# Antibody mutations against a Streptomyces SsgA family regulator

The target is an SsgA family regulator of sporulation and cell division from Streptomyces. Its binding site combines beta strands with a proline-rich loop.

Target sequence: MTTSRFTPNGFVLSSVTTVPTAGGPLKVMVVSMASASLTDYRLSTHDSPGRLALSADRLDLGGNVLLYLTRLSGCVEGVFCVTFTPDKLPMPPVIPPGVFLTRVEAEQALVTSDSIVARSLRLRAEPSPP

The binder is an antibody Fv with a heavy chain (HC) and a light chain (LC), each numbered sequentially. Residues without a chain label belong to the target.

Starting design: VH: QVQLQESGPGLVKPSETLSLTCTVSGFSVSNYFSHWVRQAPGKGLEWLGVINGEGNTRYNTPFTSRLTISVDTSKNQFSLKLSSVTAADTAVYYCARQYLGVFDHWGQGTLVTVSS VL: EIVLTQSPDFQSVTPKEKVTITCRASQSVSTVLHWYQQKPDQSPKLLIKHASTLESGIPSRFSGSGSGTDFTLTINSLEAEDAATYYCQQFYTFPLTFGQGTKLEIK

Backbone model:
């Protein structure tokens, strides 16, 4: 997943856990938010063949947002770039109001939310390299 | 099952250091944020600070000069030290686990009295 | 720092009646507000998370509502065991803060 600007509201890094997958338990960071706004959103599968790409000009997550992530990177207010993984929890567990990240890349296993509103949503099947 | 248990001296003399340990079972302190909260007799709850499994901390502003929180992942414990105590530091001290942005499990609490 | 102001500070109530407790934040906490129950000589117990989600094992007579700055905890038909002090708590930004508490007693 990539986004050019991620603006969370009520971001709380909660814990590290495992989620079941076809390849066995996967270690993830658990993040909760009240809401979030993502600009130039793109999600793609990493498997070939039959890679799928989902994109939107804007994605708004509303209500009881949970993210299960194997990796999160981005630049705090466009300046200070960081990468987080489940191997150790970062500090602090909260993001202050009004803080945003740019050049965000995330590897996610699951997202849940009460609502998801997309502007200019597109789904494409992309060819894989041979 | 998830359990947290505070331990340490119940009586501390003024100007000395209050020291408490939280022993945890049913989860690893490496995977959660661990908090200290206190409650003066007859008063409300006051958040003191938080620690992660790497030993990184954040403290409530009034305590930044006196409070040290530490973690021992090999013993599955985290600890609190509060230096230069006064009678105002008399309280029940709780350790708590953070999960999904809430304190879902608390220790039973231990009363620490600061008295000569 | 976000100040949480609860109302009332104290209320004496009759069993089976509806009780409403409010929590007002000095600035928005979105929905990242939680409610705890504390009985005498016990540790706090989580009741409501994220403004309105009932914690597992909590009786359905408890409910929560609100967002932003104004929040409400409701006990729909009070039981004798609900005599306790209730705290709201925000986890929206550091420092984490609690309301001053609302003590409920049975008439």
């Amino acid at each position: 997943m990539t986004t050019s600007r991620f603006t969370p509201n009520g971001f709380v890094l909660s814990s590290v856990t495992t989620v079941p997958t076809a390849g066995g338990p996967l270690k993830v960071m658990v993040v909760s938010m009240a809401s979030a706004s993502l600009t130039d959103y793109r999600l793609s599968t990493h498997d070939s063949p039959g890679r799928l790409a989902l994109s939107a000009d804007r994605l708004d997550l509303g209500g009881n947002v949970l993210l299960y992530l194997t990796r999160l990177s981005g630049c705090v207010e466009g300046v200070f770039c960081v990468t987080f993984t489940p191997d150790k929890l970062p500090m602090p567990p909260v993001i202050p109001p009004g803080v945003f990240l740019t050049r965000v890349e995330a590897e996610q296993a699951l997202v849940t939310s009460d609502s998801i509103v997309a502007r200019s949503l597109r789904l494409r099947a992309e060819p894989s390299p041979p | 099952q998830v359990q947290l248990q505070e331990s340490g001296p119940g009586l501390v003399k003024p100007s000395e250091t209050l020291s408490l340990t939280c022993t945890v079972s049913g989860f690893s302190v490496s995977n959660y944020f661990s908090h200290w909260v206190r409650q003066a007799p007859g008063k409300g709850l006051e958040w003191l600070g938080v620690i992660n499994g790497e030993g990184n901390t954040r403290y409530n502003t009034p305590f930044t000069s006196r409070l040290t929180i530490s973690v021992d992942t090999s013993k599955n414990q985290f600890s609190l030290k509060l230096s230069s105590v006064t009678a105002a530091d008399t309280a029940v001290y709780y350790c708590a686990r953070q999960y999904l942005g809430v304190f879902d499990h608390w220790g039973q609490g231990t009363l620490v009295t600061v008295s000569s | 720092e976000i100040v949480l102001t609860q109302s009332p500070d104290f209320q004496s109530v009759t069993p089976k009646e509806k009780v409403t407790i409010t929590c007002r934040a000095s600035q928005s906490v979105s929905t990242v507000l939680h409610w705890y129950q504390q009985k005498p000589d016990q540790s706090p117990k989580l009741l409501i998370k994220h403004a309105s989600t009932l914690e597992s094992g909590i009786p359905s007579r408890f409910s929560g509502s609100g967002s932003g700055t104004d929040f409400t905890l409701t006990i729909n038909s009070l039981e004798a065991e609900d005599a306790a002090t209730y705290y709201c708590q925000q986890f929206y930004t550091f420092p984490l803060t609690f309301g001053q508490g609302t003590k409920l007693e049975i008439k």

No experiment backs these structures or binding outcomes; all are computed. The starting design is the first running best.

## Trial 1

LC Phe91 rests against Val12 and Val94. What does mutating LC phenylalanine 91 to isoleucine do to complex formation?

Result: Complex formation is predicted to be strongly disfavoured, and the mutation is dropped. No reliable binding pose emerges. The ring probably bridges the strand and loop valines in a way that a shorter, branched side chain cannot.

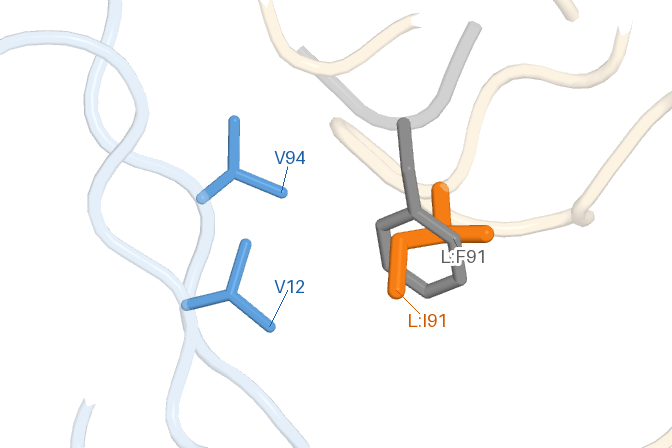
LC phenylalanine 91 (gray) to isoleucine (orange), with target Val12 and Val94 (blue). In every panel, a dashed line is a polar contact in that particular model; the text goes by what most predictions agree on, which may be fewer bonds.

## Trial 2

HC Arg58 lies against Met91. How does HC arginine 58 to glutamine look for binding?

Result: Promising: predicted binding improves, and this becomes the running best. Glutamine only grazes Met91 and Pro92, so the contacts do not explain the gain.

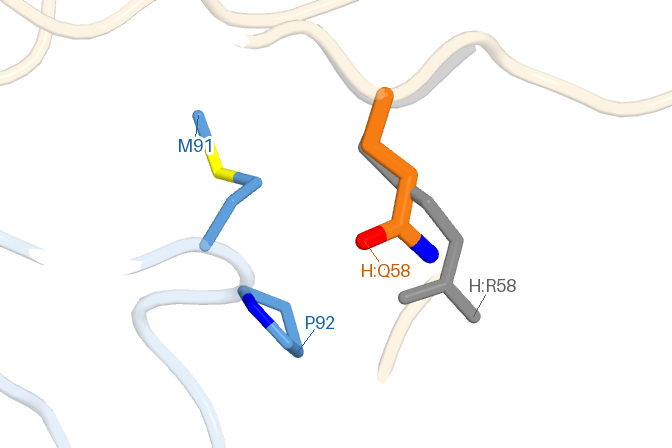
HC arginine 58 to glutamine, with target Met91 and Pro92.

## Trial 3

The backbone of HC Leu100 hydrogen-bonds to Ser14, while LC Phe94 covers Pro92, Pro93 and Val94. Does combining HC leucine 100 to glycine with LC phenylalanine 94 to lysine hurt or help binding?

Result: It hurts predicted binding badly, leaving no dependable pose, and neither mutation stays. Glycine may loosen its loop, and lysine would bring charge to a nonpolar patch, but their effects cannot be separated.

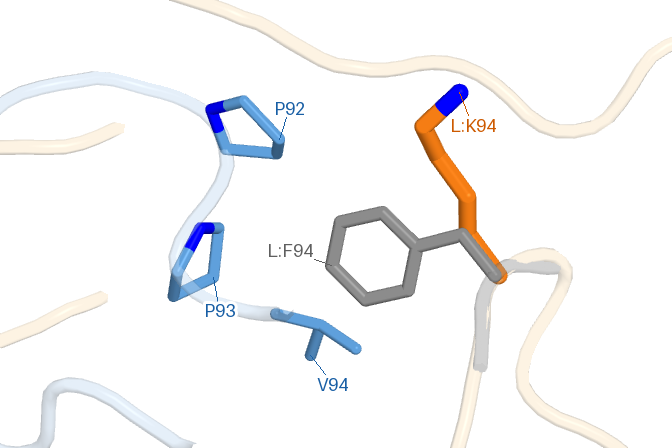
LC phenylalanine 94 to lysine, overlaid on the earlier pose, with target Pro92, Pro93 and Val94.

## Trial 4

HC Ile51, in CDR-H2, makes only glancing contact with Met91. Is HC isoleucine 51 to asparagine likely to make the binder stickier?

Result: No, it is predicted to be far less sticky, and isoleucine stays. The variant's placement is uncertain. With so little target contact, isoleucine may instead support its own loop through hydrophobic packing, a role that suits polar asparagine poorly.

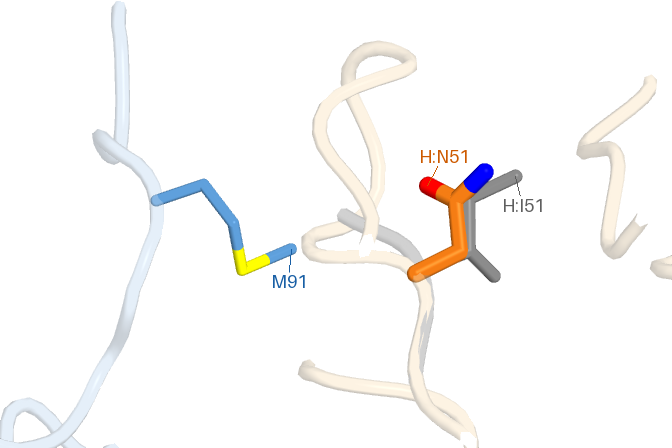
HC isoleucine 51 to asparagine, overlaid on the earlier pose, with target Met91.

## Trial 5

HC Gln98, in CDR-H3, hydrogen-bonds to the backbone of Leu13. Would mutating HC glutamine 98 to tyrosine improve on the running best?

Result: No, it is a large predicted setback and is discarded. No convincing complex is modelled. The bulky ring probably cannot reproduce the amide's bond to the strand and may crowd it.

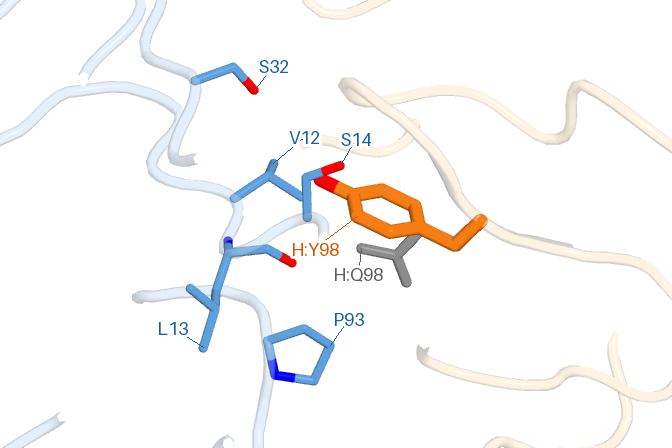
HC glutamine 98 to tyrosine, overlaid on the earlier pose, with target Val12, Leu13, Ser14, Ser32 and Pro93.

## Trial 6

HC Asn31, in CDR-H1, touches Val16, and their backbones share a hydrogen bond. How does HC asparagine 31 to isoleucine affect complex formation?

Result: Complex formation is predicted to be heavily disfavoured, with no trustworthy pose, so asparagine remains. Isoleucine has the same backbone groups, but its branching may disturb the geometry that lets them pair with the target.

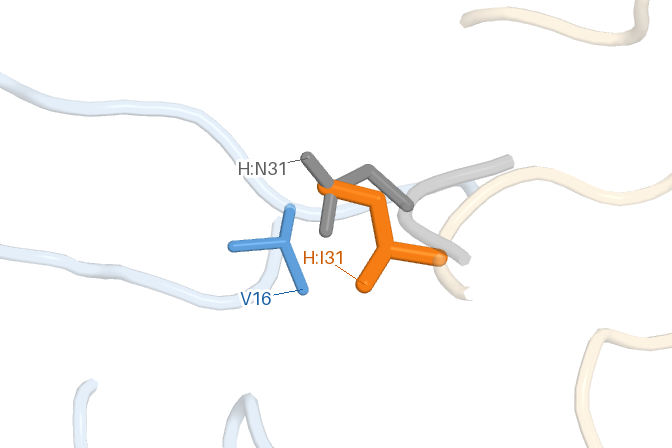
HC asparagine 31 to isoleucine, with target Val16.

## Trial 7

In CDR-H2, HC Glu54 leans on Lys88 and HC Asn56 on Met91. How do HC glutamate 54 to glycine and HC asparagine 56 to glycine together look for binding?

Result: Unremarkable, with predicted binding about the same, so the running best stands. HC Gly54 has no steady contact, HC Gly56 only skims Met91, and HC Val50 loses its packing against Met91. These contacts may contribute little, or the glycines may compensate in some other way.

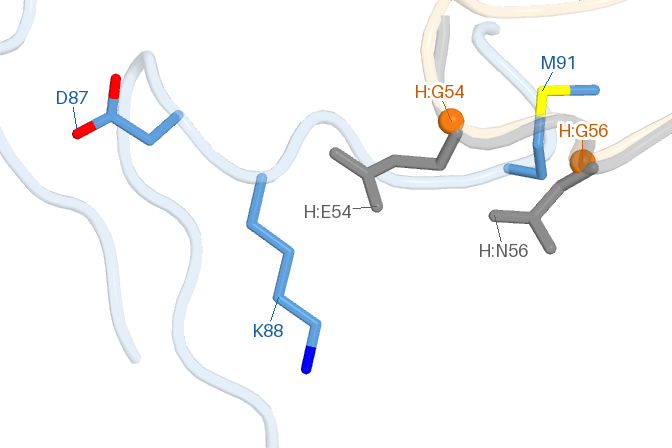
HC glutamate 54 and asparagine 56, each to glycine, with target Asp87, Lys88 and Met91.

## Trial 8

HC Tyr32 sits against Ser15, and HC Ile51 brushes Met91. Does HC tyrosine 32 to leucine, paired with HC isoleucine 51 to valine, hurt or help binding?

Result: It hurts predicted binding, and both mutations are dropped. The two contacts persist, and the HC Gly101 backbone even gains a hydrogen bond to Ser14. The contacts therefore leave the loss unexplained, and neither mutation can be singled out.

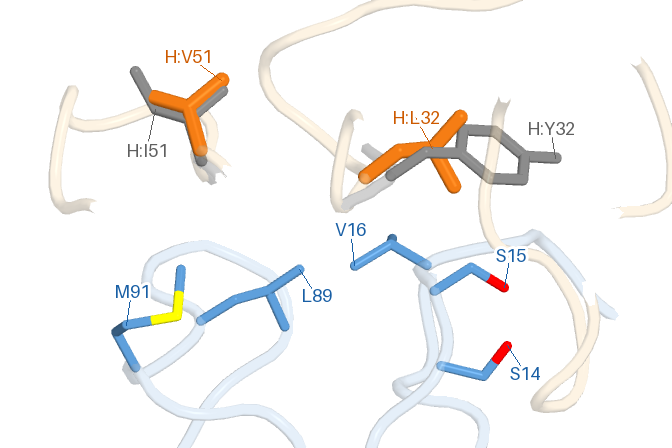
HC tyrosine 32 to leucine and HC isoleucine 51 to valine, with target Ser14, Ser15, Val16, Leu89 and Met91.

## Trial 9

LC Phe94, in CDR-L3, spans Pro92, Pro93 and Val94. Is LC phenylalanine 94 to isoleucine likely to make the binder stickier?

Result: No, it is expected to be less sticky, so phenylalanine stays. Isoleucine keeps Val94 but loses both prolines. Aromatic faces stack well against proline rings, which suggests why hydrophobicity alone falls short.

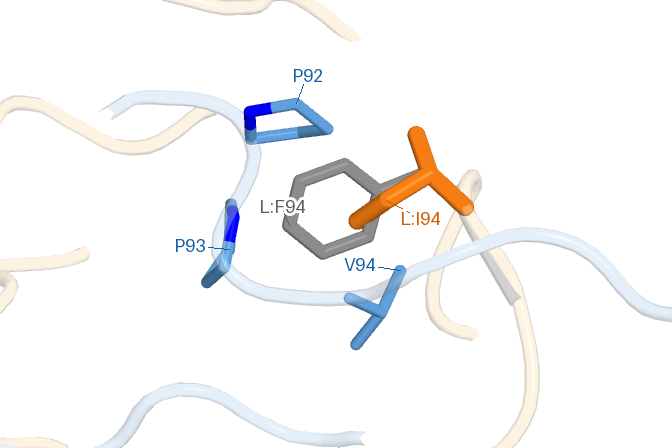
LC phenylalanine 94 to isoleucine, with target Pro92, Pro93 and Val94.

## Trial 10

HC Tyr32, in CDR-H1, contacts Ser15. Would swapping the running best for the HC tyrosine 32 to isoleucine variant be an improvement?

Result: No, the prediction is a major setback, and tyrosine is retained. Isoleucine makes only faint contact with Ser14, Ser15 and Leu89, although the HC Gly101 backbone again gains a bond to Ser14. Both variants with an aliphatic residue here lose ground, so the flat ring may fit this strand better.

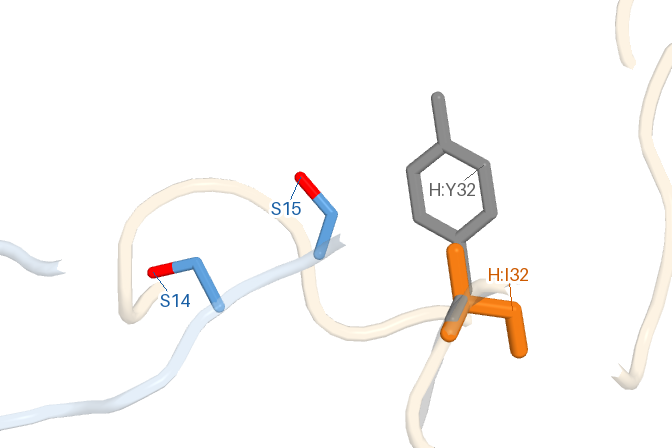
HC tyrosine 32 to isoleucine, with target Ser14 and Ser15.

## Trial 11

HC Asn56 touches Met91. LC Tyr92 hydrogen-bonds to Asn9 and lies against Asn9, Gly10 and Pro97. What do HC asparagine 56 to aspartate and LC tyrosine 92 to phenylalanine together do to complex formation?

Result: Complex formation is predicted to be favoured, and both mutations enter the running best. Aspartate still touches Met91, while phenylalanine keeps the ring's packing without the hydrogen bond. The hydroxyl thus appears dispensable, but the contacts do not explain the gain, and neither mutation can take the credit alone.

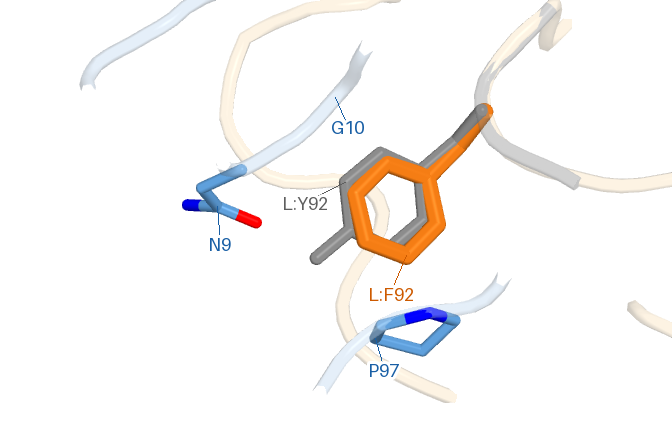
LC tyrosine 92 to phenylalanine, with target Asn9, Gly10 and Pro97.

## Trial 12

LC Ser30, in CDR-L1, hydrogen-bonds to Asn9. How does LC serine 30 to glycine look for binding?

Result: Poor; predicted binding deteriorates sharply, and serine stays. Glycine makes no lasting target contact. Losing the bond to Asn9 probably matters, and a more flexible loop may add to the cost.

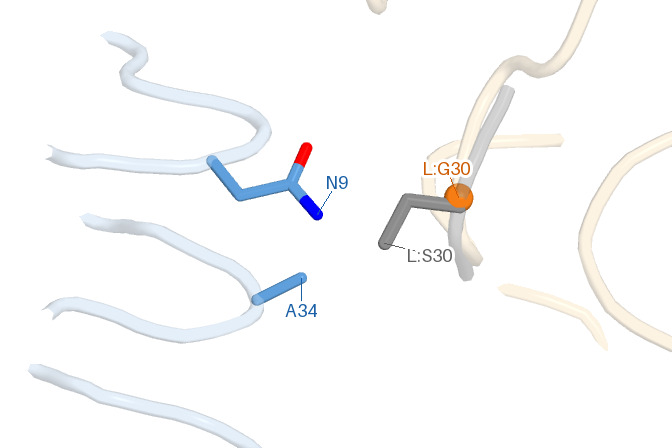
LC serine 30 to glycine, with target Asn9 and Ala34.

## Trial 13

LC Val32, also in CDR-L1, rests on Gly10. Does LC valine 32 to leucine hurt or help binding?

Result: It helps predicted binding and joins the running best. Leucine contacts the same Gly10. Because glycine leaves the target's backbone exposed, the longer side chain may fill the space above it more snugly.

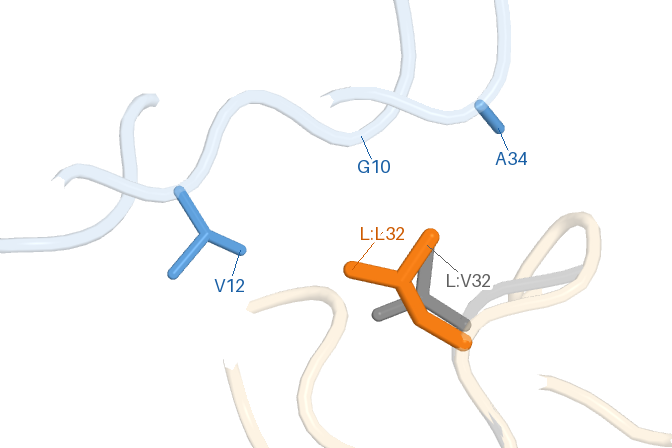
LC valine 32 to leucine, with target Gly10, Val12 and Ala34.

## Trial 14

With LC Leu32 now nearby, LC Ser30 still hydrogen-bonds to Asn9. Is LC serine 30 to glycine likely to make this version stickier?

Result: No, it is predicted to be much less sticky and is rejected. Glycine again has no stable contact, suggesting that the nearby leucine cannot make up for the missing serine.

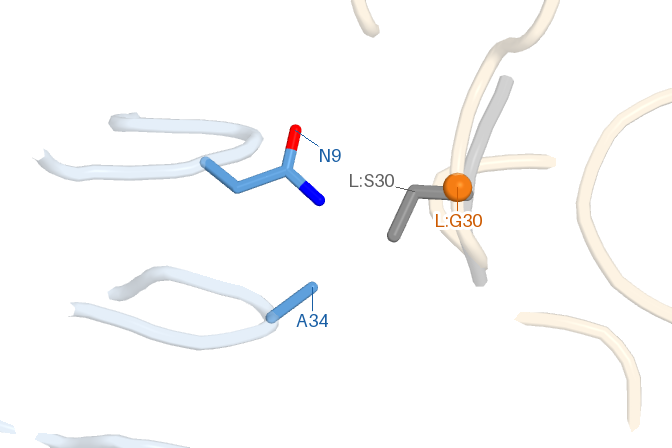
LC serine 30 to glycine, with target Asn9 and Ala34.

## Trial 15

HC Gln58, in CDR-H2, just reaches Pro92. Would mutating HC glutamine 58 to arginine improve on the running best?

Result: No, it is predicted to be a lateral change, so glutamine stays. Arginine settles against Met91 and Pro92 without evident benefit. Glutamine's advantage in trial 2 may depend on the surrounding sequence, which has since changed.

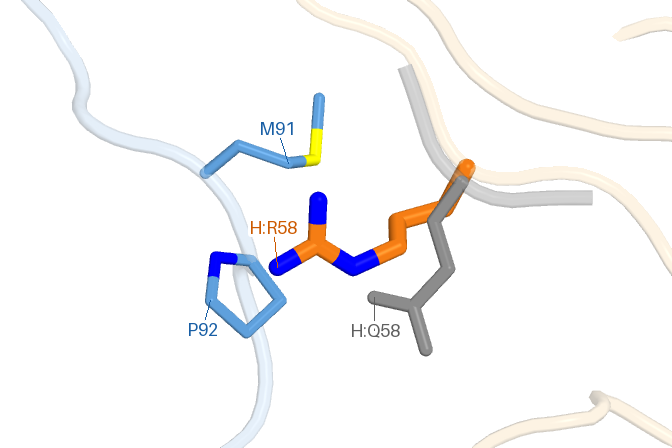
HC glutamine 58 to arginine, with target Met91 and Pro92.

## What the target wants from a binder

The overall best is the trial 13 design, predicted to bind far better than the start, with a confidently modelled interface. It carries HC asparagine 56 to aspartate, HC arginine 58 to glutamine, LC valine 32 to leucine and LC tyrosine 92 to phenylalanine.

Final design: VH: QVQLQESGPGLVKPSETLSLTCTVSGFSVSNYFSHWVRQAPGKGLEWLGVINGEGDTQYNTPFTSRLTISVDTSKNQFSLKLSSVTAADTAVYYCARQYLGVFDHWGQGTLVTVSS VL: EIVLTQSPDFQSVTPKEKVTITCRASQSVSTLLHWYQQKPDQSPKLLIKHASTLESGIPSRFSGSGSGTDFTLTINSLEAEDAATYYCQQFFTFPLTFGQGTKLEIK

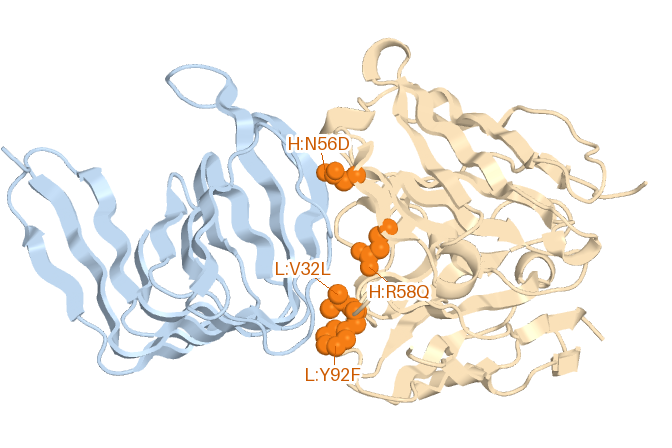
The final complex, with the target pale blue, the binder pale orange and side chains that differ from the start as orange spheres.

The predictions favour aromatic rings at LC 91 against Val12 and Val94, at LC 94 against the prolines, and at HC 32 against Ser15. Near Gly10, they favour leucine at LC 32 and accept a ring without a hydroxyl at LC 92.

They also favour keeping the hydrogen-bonding residues HC Asn31, HC Gln98 and LC Ser30, which meet Val16, Leu13 and Asn9 respectively. HC Phe33, HC Asn52 and HC Leu100 belong to the modelled interface too, though no trial isolates them. HC 54, 56 and 58 appear more tolerant of change.

The predictions argue against trading the tested rings for aliphatic side chains, replacing those hydrogen-bonding residues with glycine or bulkier, less polar ones, and putting asparagine in place of hydrophobic HC Ile51.